# Reading a nanobody interface on toxin YhaV

An aspartate stands out on one helix of toxin YhaV from Azospirillaceae, a negative charge among valines and alanines. It lies in a largely helical site, which we approach here with a nanobody.

Target sequence: MPNSPFDTRNGWRLFTHLTFKTVYDGLVADVDHLAAKNPTDYTSHPKAKLLARINTLILEEIPADPNHKDYRQSTKLGDQYKNWFRVKFLKNRFRLFFRFDSTSKIIIYCWVNDENSLRKEGAKSDPYMVFSKMLKSGNPPGKWDDLVRQVVGSD

Starting nanobody: QVQLQESGGGLVQAGGSLRLTCALSERIASVIAVGWFRQPPGKEREFVASLSWIGSTTHYTDSVKGRFTISRDNAENTLYLQMNSLKTEDTAVYYCAAGKFSAARYAGGADYWGQGTQVTVSS

The predicted pose of the binder on its target:
């Protein structure tokens, strides 16, 4: 039984891979905790701002034009992963990685870095280094068909 | 302006069922968590159930687990609370809530509130 998209925007069916969901749900839990401690001021916290920015990206900006030239990366993930897209945000410190297919009108959000893997060229914690290692390990899968099978499911 | 409107409350005998509906007047790009709270007579408002828009994660307060089900309809911009096996302790004004920052489990994290719908469970 195929999974439903979490939303449909601009005709695009939106999905998350577990690798994205794990980071996202952790951030949601952190913001929930902040709101419990400081219900009037928690929205000024960097984690709340990060979550709000991610939400705008995945619900509005990316579905408006997932093929935008600014989302294309070249060889930073390695030559075999040129077809992966990403958004740079919050003063170039964060990257959100995704794939899409125009024929099926599916977007799959696959990973976003956190404060432990901020953009730092040359560092092992750099988002491109971290995500490249994830792809090489097969989680998320690097091929579109395997991604769709894991995220949308079968039958 | 986002508006939330609850409906489906009323009087029901213990053991009965009700389905609450919350209609959102428009979709907000940044709203990512929706939920239900209730205020029993003479008590503070308390969390009932929440649904994460992204990731499809649900949470329930212990006293309603197995009896209540939160759901939503993306096409209709509508949130539901199916309440089965109702008890007199479930008597309350029920509020739907929505959050831009996902803290729907806590009243301080909800950015939008409905006006409330009365649920009365008689023995």
């Amino acid at each position: 039984m195929p999974n439903s998209p979490f939303d449909t925007r601009n005709g695009w069916r939106l999905f998350t891979h577990l690798t994205f969901k794990t980071v996202y749900d952790g951030l949601v839990a952190d913001v929930d905790h902040l709101a419990a401690k400081n219900p009037t001021d928690y929205t000024s916290h960097p984690k709340a701002k990060l979550l709000a920015r991610i939400n705008t990206l995945i619900l509005e900006e990316i579905p408006a034009d997932p093929n935008h030239k600014d989302y294309r990366q070249s060889t930073k993930l390695g030559d075999q992963y040129k077809n992966w897209f990403r958004v740079k945000f919050l003063k170039n410190r964060f990257r959100l990685f995704f794939r899409f297919d125009s024929t099926s009108k599916i977007i799959i959000y696959c990973w976003v870095n956190d404060e432990n893997s901020l953009r730092k060229e040359g560092a092992k914690s750099d988002p491109y280094m971290v995500f490249s290692k994830m792809l090489k390990s097969g989680n998320p899968p690097g091929k579109w068909d395997d991604l769709v099978r894991q995220v949308v499911g079968s039958d | 302006q986002v508006q939330l409107q609850e409906s489906g409350g009323g009087l029901v005998q213990a053991g009965g069922s009700l389905r609450l509906t919350c209609a959102l007047s428009e979709r907000i790009a940044s709203v990512i968590a929706v939920g239900w709270f209730r205020q029993p007579p003479g008590k503070e408002r308390e969390f009932v159930a929440s649904l994460s828009w992204i990731g499809s994660t649900t949470h329930y307060t212990d006293s309603v687990k197995g009896r209540f089900t939160i759901s939503r309809d993306n096409a209709e911009n509508t949130l539901y609370l199916q309440m089965n096996s109702l008890k007199t302790e479930d008597t309350a004004v029920y509020y739907c809530a929505a959050g831009k920052f996902s803290a729907a489990r806590y009243a301080g994290g909800a950015d939008y509130w409905g006006q409330g719908t009365q649920v009365t469970v008689s023995s």

Numbering runs sequentially along each chain, with no antibody scheme, and the aspartate is the target's Asp32. All structures and binding outcomes here are computer predictions, not measurements. Every mutation is in the nanobody, and each mutant is built on and compared with the running best, initially the starting design.

## 1. Ile54→Tyr, Ser102→Tyr and Ala103→Tyr

In CDR2, Ile54 rests against the target's Phe6, Tyr24 and Ile58. In CDR3, Ser102 touches target Val28, and the Ala103 backbone hydrogen-bonds to target Asp32. Is this mutant going to bind worse?

Prediction: Yes, far worse.

No reliable binding pose emerges. Three large rings may crowd a close-fitting surface, though none can be blamed individually. The starting design stays.

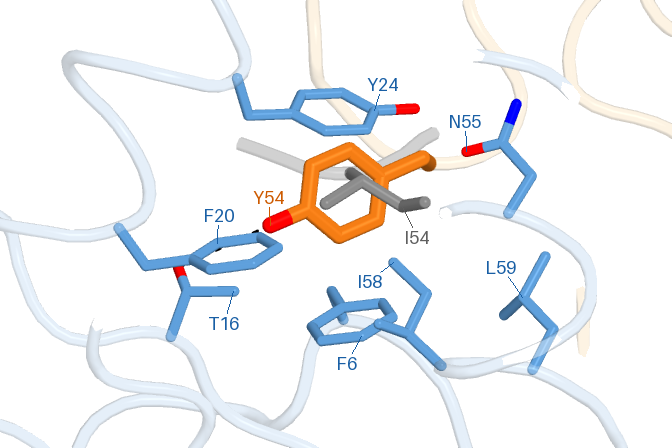
Ile54→Tyr near target Phe6, Tyr24 and Ile58, with the old side chain gray, the new one orange and target residues blue. Here and below, any dashes link polar atoms that lie close in one sampled model; only those that persist from model to model count as bonds in the text.

## 2. Ile28→Thr and Ile32→Thr

Both are in CDR1, where Ile28 grazes the target's Arg9 and Ile32 lies against its Leu51 and Asn55. What is the consequence for binding?

Prediction: Improvement.

Thr32 hydrogen-bonds to target Asn55, while Thr28 makes only glancing contacts. The nanobody's Arg27 trades an unfavorable charge approach to target Arg9 for a backbone hydrogen bond. A compact, branched residue plausibly suits position 32, but the mutations share the credit. Both enter the running best.

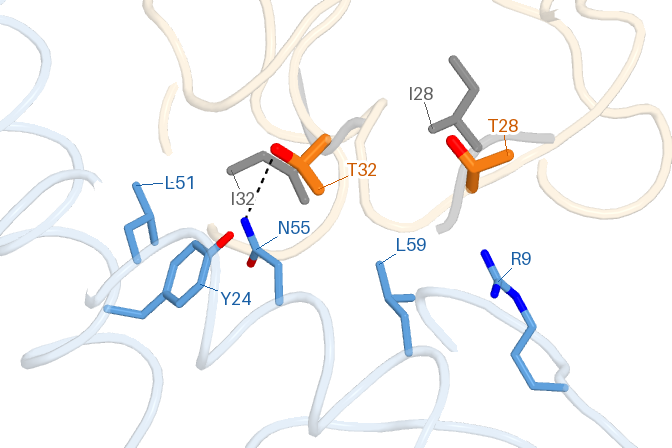
Ile32→Thr and Ile28→Thr, with target Arg9, Leu51 and Asn55.

## 3. Ala103→Ser

Besides its backbone bond to target Asp32, Ala103 now touches target Tyr42. Would this mutation help or hurt the interaction?

Prediction: Hurt.

Ser103 adds a side-chain hydrogen bond to Asp32, but the nanobody's Phe101 loses contact with target Val31 and Leu51, and Arg27 again nears the like-charged target Arg9. In this setting, those shifts may cost more than the bond earns. Ala103 stays.

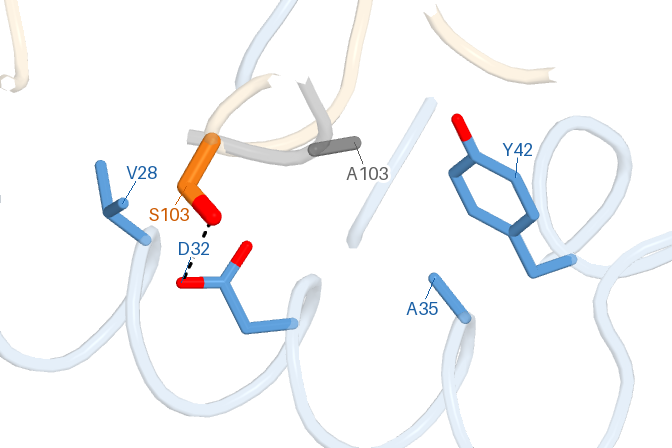
Ala103→Ser beside target Asp32 and Tyr42.

## 4. Gly108→Ala

Gly108, in CDR3, has no lasting contact with the target. Is this mutation bad news for binding?

Prediction: No, it is neutral news.

Alanine makes no lasting contact either, so its methyl group presumably has little to gain or disturb. The running best is unchanged.

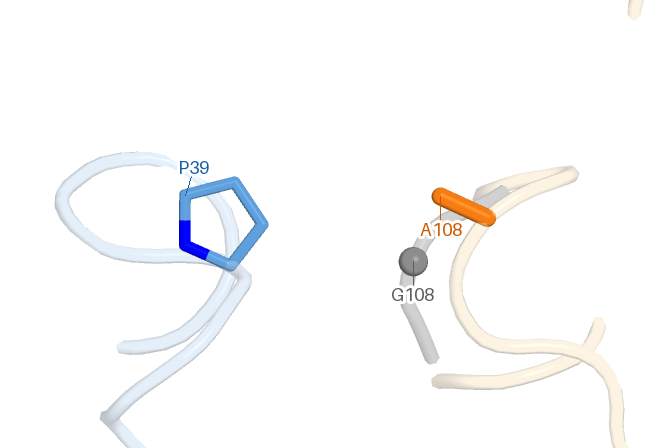
Gly108→Ala near target Pro39.

## 5. Gly55→Ser

Gly55, in CDR2, only brushes the target's Tyr24 and Asp25. Will this mutant bind worse?

Prediction: No, better.

Ser55 hydrogen-bonds to Asp25, while the nanobody's Ser56 gives up its backbone bond to that residue. A short hydroxyl side chain is a natural partner for a carboxylate and probably explains the gain. Ser55 joins the running best.

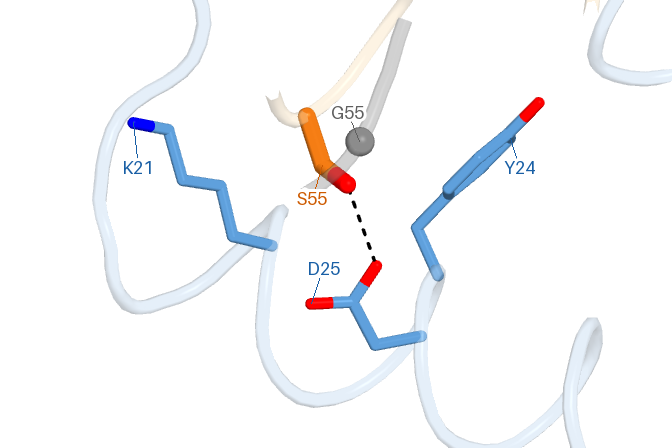
Gly55→Ser with target Lys21, Tyr24 and Asp25.

## 6. Phe101→Leu and Ser102→Gly

CDR3's Phe101 nestles among the target's Tyr42, Thr43, Ala48 and Ala52, and Ser102 now hydrogen-bonds to target Asp32. What verdict describes the effect on binding?

Prediction: None.

Leu101 keeps most of the packing, exchanging Thr43 for Leu51, while Gly102 loses the hydrogen bond. The pocket seems to accept a nonpolar side chain without a ring, at least in this pairing. Neither mutation is kept.

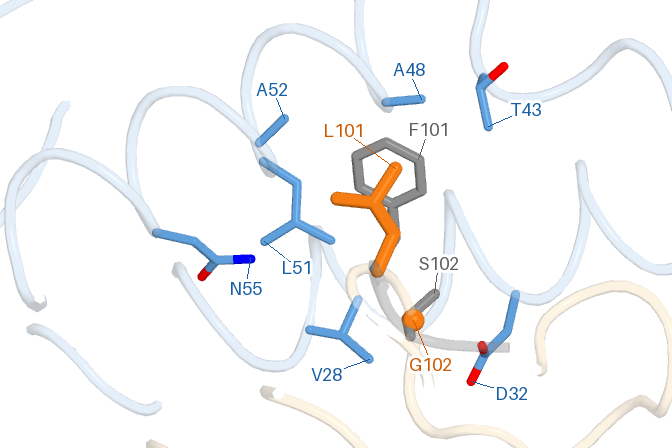
Phe101→Leu and Ser102→Gly, with target Asp32, Ala48, Leu51 and Ala52.

## 7. Phe101→Trp and Gly108→Asp

Phe101 occupies that same pocket, and Gly108 skims the target's Pro39. Would this pair help or hurt?

Prediction: Hurt.

Trp101 hydrogen-bonds to target Tyr42 and reaches Val31 and Leu51, but leaves Thr43 and Ala48. Asp108 still only skims Pro39. The larger ring may sit poorly, although the added charge could also be responsible. Both are dropped.

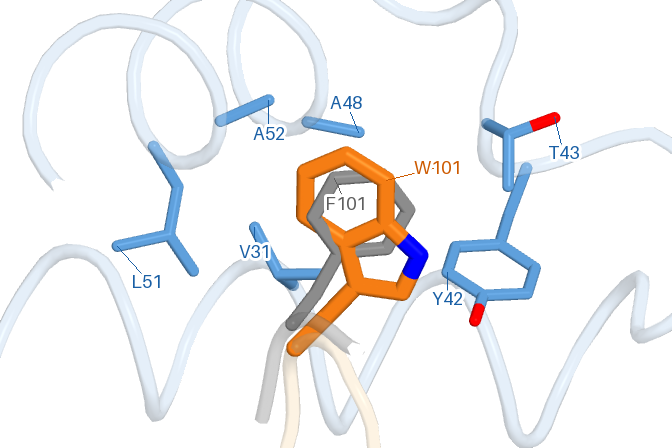
Phe101→Trp among target Val31, Tyr42, Ala48 and Leu51.

## 8. Ser102→Gly

Ser102 touches and hydrogen-bonds to target Asp32. Is this mutation, on its own, bad news?

Prediction: No, binding holds about level.

Gly102 makes only faint contact with target Val28 and Asp32. The serine's bond appears dispensable, perhaps because other CDR3 residues also engage the aspartate. The running best keeps Ser102.

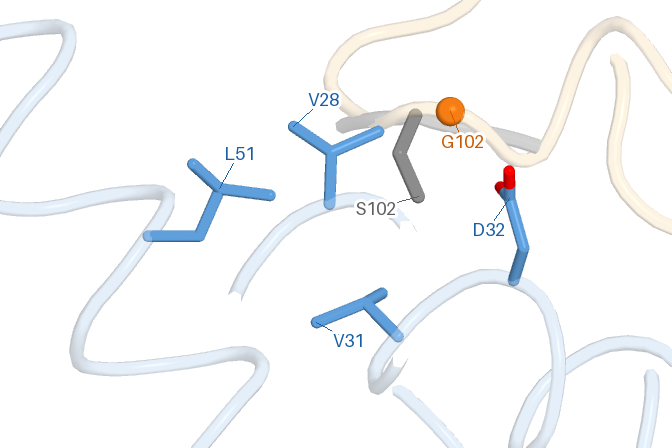
Ser102→Gly near target Val28 and Asp32.

## 9. Arg27→Lys, Phe101→Trp and Ser102→Asp

Arg27, in CDR1, forms a salt bridge with target Asp7 and a backbone bond to target Arg9. Phe101 fills its pocket, and Ser102 bonds to target Asp32. Is this mutant going to bind worse?

Prediction: Yes, worse.

Lys27 keeps only the salt bridge, and Trp101 packs against just Tyr42 and Leu51 of the target. Asp102 hardly meets target Asp32, as might be expected of two negative charges. The nanobody's Thr32 also loses its hydrogen bond. Any of these could contribute, and no mutation is kept.

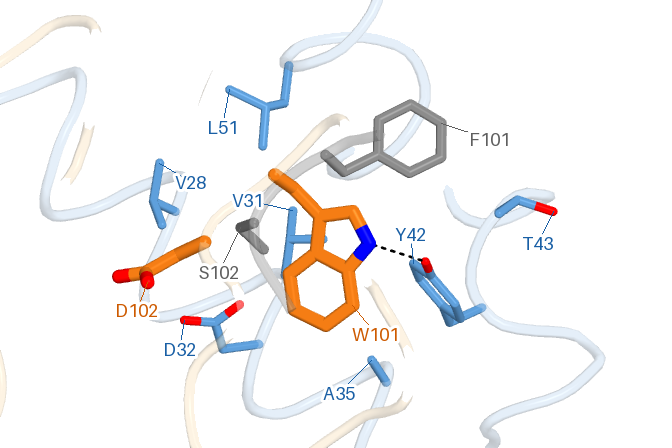
Phe101→Trp and Ser102→Asp, with target Asp32, Tyr42 and Leu51.

## 10. Ala29→Ser, Thr32→Val and Ser102→Gly

In CDR1, Ala29 touches the target's Asn55 and Thr56, and Thr32 hydrogen-bonds to that Asn55. Ser102 bonds to target Asp32. What change in binding follows?

Prediction: None.

Ser29 gains hydrogen bonds to target Thr56 and Glu60. Val32 still packs against Asn55 but has no hydroxyl to bond with, and Gly102 loses its bond too. Gains may offset losses, or valine's threonine-like shape may suffice. The running best stands.

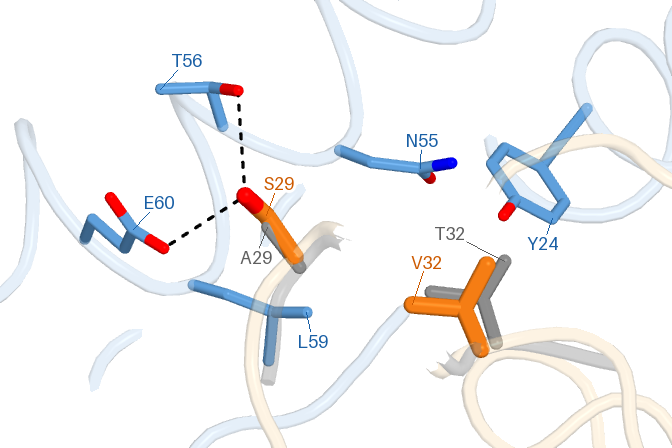
Ala29→Ser and Thr32→Val, with target Asn55, Thr56 and Glu60.

## 11. Thr32→Ile, Tyr106→Pro and Gly108→Asp

Thr32 bonds to target Asn55. In CDR3, Tyr106 lies against target Asp32 and Ala36, and Gly108 grazes target Pro39. Would these mutations help or hurt?

Prediction: Hurt, and greatly.

Ile32 packs without a hydrogen bond, and neither Pro106 nor Asp108 holds a contact. Proline removes a broad ring and may bend the loop, but its share of the damage is unknown. All are discarded.

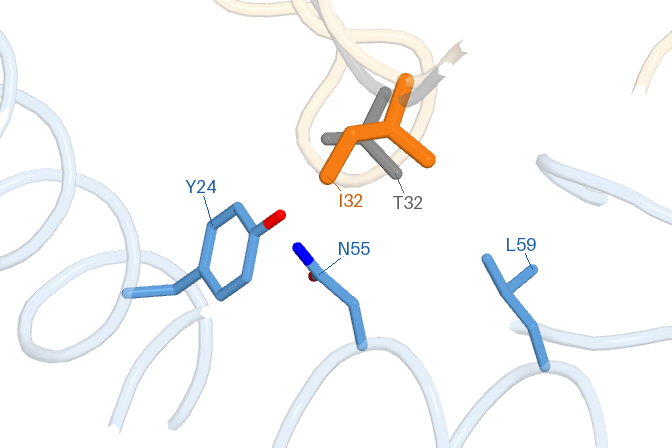
Thr32→Ile near target Tyr24, Asn55 and Leu59.

## 12. Thr32→Asn

The nanobody's Thr32 both packs against and hydrogen-bonds to target Asn55. Is this mutation bad news?

Prediction: Yes, binding suffers severely.

Asn32 still touches Asn55, but its hydrogen bond goes to target Tyr24. The nanobody's Ala29 loses contact with Asn55, and Ser102 loses its bond to target Asp32. Polarity alone seems insufficient here, and threonine's compact branching may be what seats the loop. Thr32 stays.

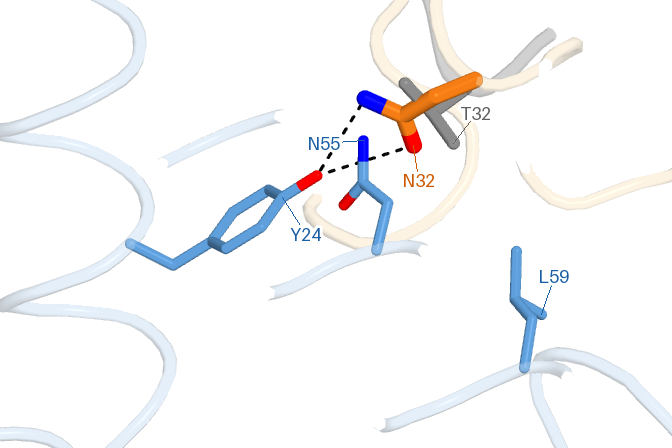
Thr32→Asn with target Tyr24 and Asn55.

## 13. Thr32→Gln

Again the starting point is Thr32, bonded to target Asn55. Will this mutant bind worse?

Prediction: Yes, worse.

Gln32 leaves Asn55 for target Leu59, which loses its contact with the nanobody's Ile54. The longer side chain probably overshoots its partner. It is not kept.

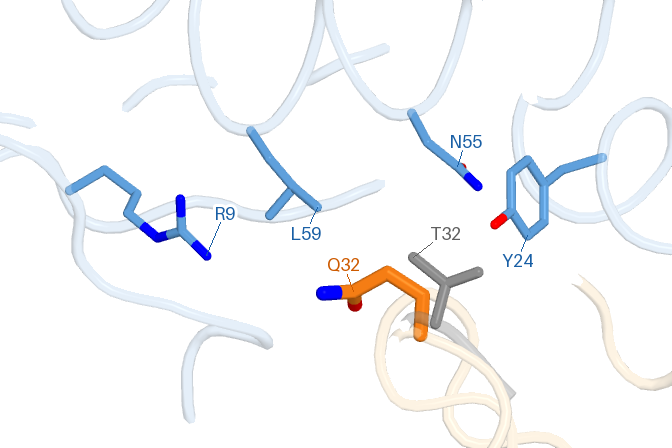
Thr32→Gln with target Asn55 and Leu59.

## 14. Ser102→Gly, Ala103→Ser and Gly109→Gln

Ser102 and the Ala103 backbone both bond to target Asp32, while Gly109, further along CDR3, barely reaches target Tyr42. What is the consequence for binding?

Prediction: Improvement.

Gly102 gives up its bond, but the Ser103 and Gln109 side chains each form one with Asp32. Gln109 also packs against target Ala35 and Tyr42. Alone, Gly102 is neutral and Ser103 is harmful in an earlier design, so Gln109 is a plausible contributor, though it is never tested separately. All three enter the running best.

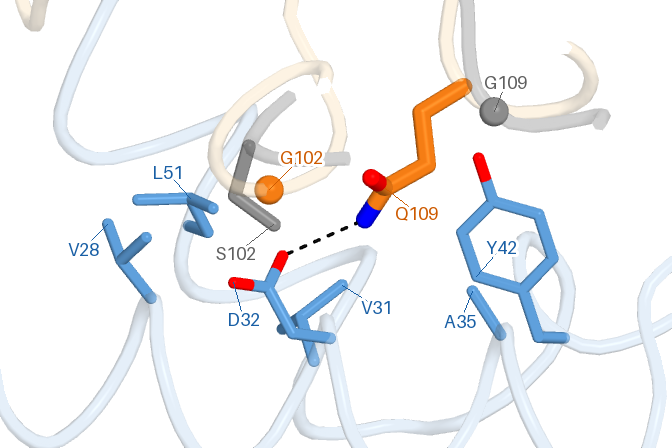
Ser102→Gly and Gly109→Gln, with target Asp32, Ala35 and Tyr42.

## 15. Phe101→Tyr and Arg105→Gly

Phe101 fills its pocket and now makes a backbone bond to target Tyr42. CDR3's Arg105 forms a salt bridge with target Asp32. Would this pair help or hurt?

Prediction: Hurt.

Tyr101 keeps the packing but not the backbone bond. Gly105 holds no contact, and Gln109 loses its bond to Asp32. Removing the positive charge is a likely cost, though the added hydroxyl may matter too. Neither is kept.

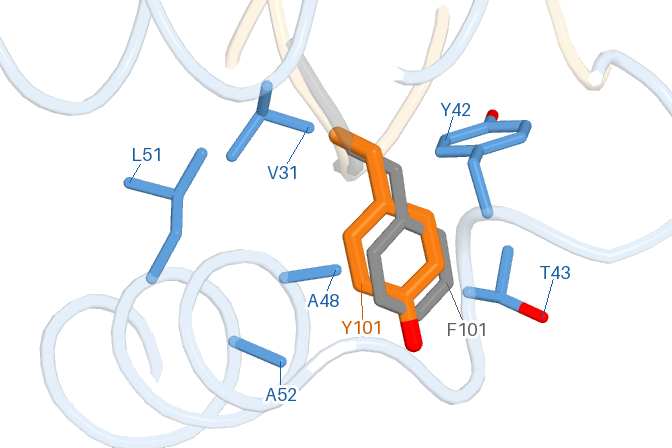
Phe101→Tyr among target Tyr42, Thr43, Ala48 and Ala52.

## 16. Ser55→Asn and Ser103→Gly

Ser55 touches target Lys21 and bonds to target Asp25. Ser103 bonds to target Asp32 through both backbone and side chain. Is this pair bad news?

Prediction: Yes, binding weakens.

Asn55 preserves its contacts and adds a bond to target Thr16, while Gly103 keeps only the backbone bond. The lost hydroxyl or a looser loop may outweigh the addition, but the contacts do not settle it. Both serines stay.

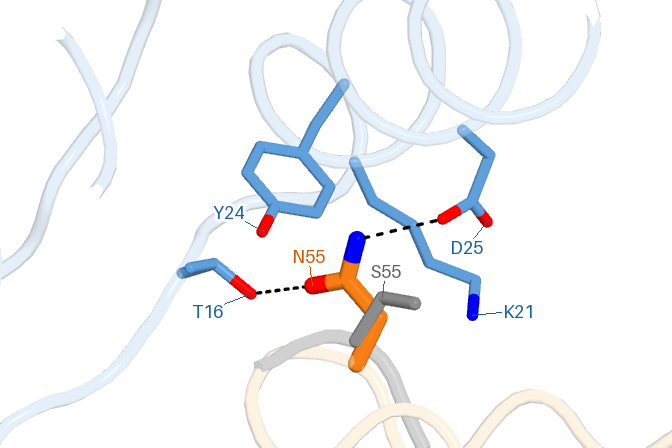
Ser55→Asn with target Thr16, Lys21 and Asp25.

## 17. Arg105→Lys, Tyr106→Phe and Gln109→Leu

All three touch target Asp32: Arg105 through a salt bridge, Tyr106 through packing and Gln109 through a hydrogen bond. Is this mutant going to bind worse?

Prediction: Yes, worse.

Phe106 and Leu109 preserve the packing, but leucine cannot make the hydrogen bond and Lys105 scarcely reaches Asp32. Covering a carboxylate while withdrawing its polar partners is probably costly. None is kept.

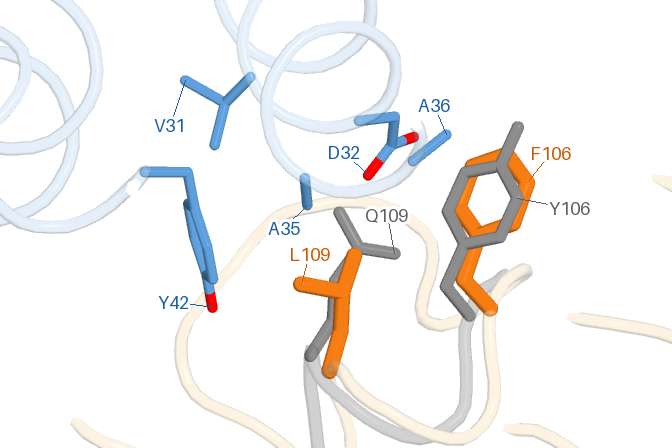
Gln109→Leu and Tyr106→Phe, with target Asp32, Ala35, Ala36 and Tyr42.

## What this target wants

The overall best is mutant 14, which carries Ile28→Thr, Ile32→Thr, Gly55→Ser, Ser102→Gly, Ala103→Ser and Gly109→Gln. It is predicted to bind far better than the starting design, with a confidently modelled interface.

Final nanobody: QVQLQESGGGLVQAGGSLRLTCALSERTASVTAVGWFRQPPGKEREFVASLSWISSTTHYTDSVKGRFTISRDNAENTLYLQMNSLKTEDTAVYYCAAGKFGSARYAGQADYWGQGTQVTVSS

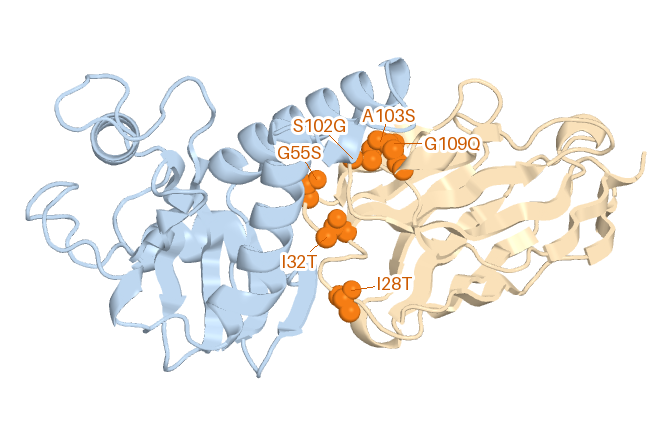
The whole final complex, with the target pale blue, the nanobody pale orange and side chains that differ from the start as orange spheres.

The predictions favor surrounding target Asp32 with polar partners from CDR3: Arg105, Ser103 and Gln109, with the Tyr106 ring alongside. These work as a group, since Ser103 alone is unfavorable in an earlier design. Position 102 tolerates serine or glycine. The pocket of target Tyr42, Thr43, Ala48 and Ala52 suits a medium-sized nonpolar residue at 101, phenylalanine or possibly leucine.

In CDR2, they favor a small hydrogen-bond donor, Ser55, facing target Asp25, while Ile54 covers target Phe6, Tyr24, Ile58 and Leu59. In CDR1, they favor a small, branched residue against target Asn55, with Thr32 the best supported, and Arg27 stays paired with target Asp7.

The clearest things to avoid are asparagine and glutamine at nanobody position 32. Tyrosines at 54, 102 and 103, tryptophan at 101, aspartate at 102 or 108, proline at 106 and loss of Arg105 all appear in mutants predicted to bind worse, though only alongside other mutations. Throughout, an extra hydrogen bond is no guarantee of better predicted binding, so check what the neighboring residues give up.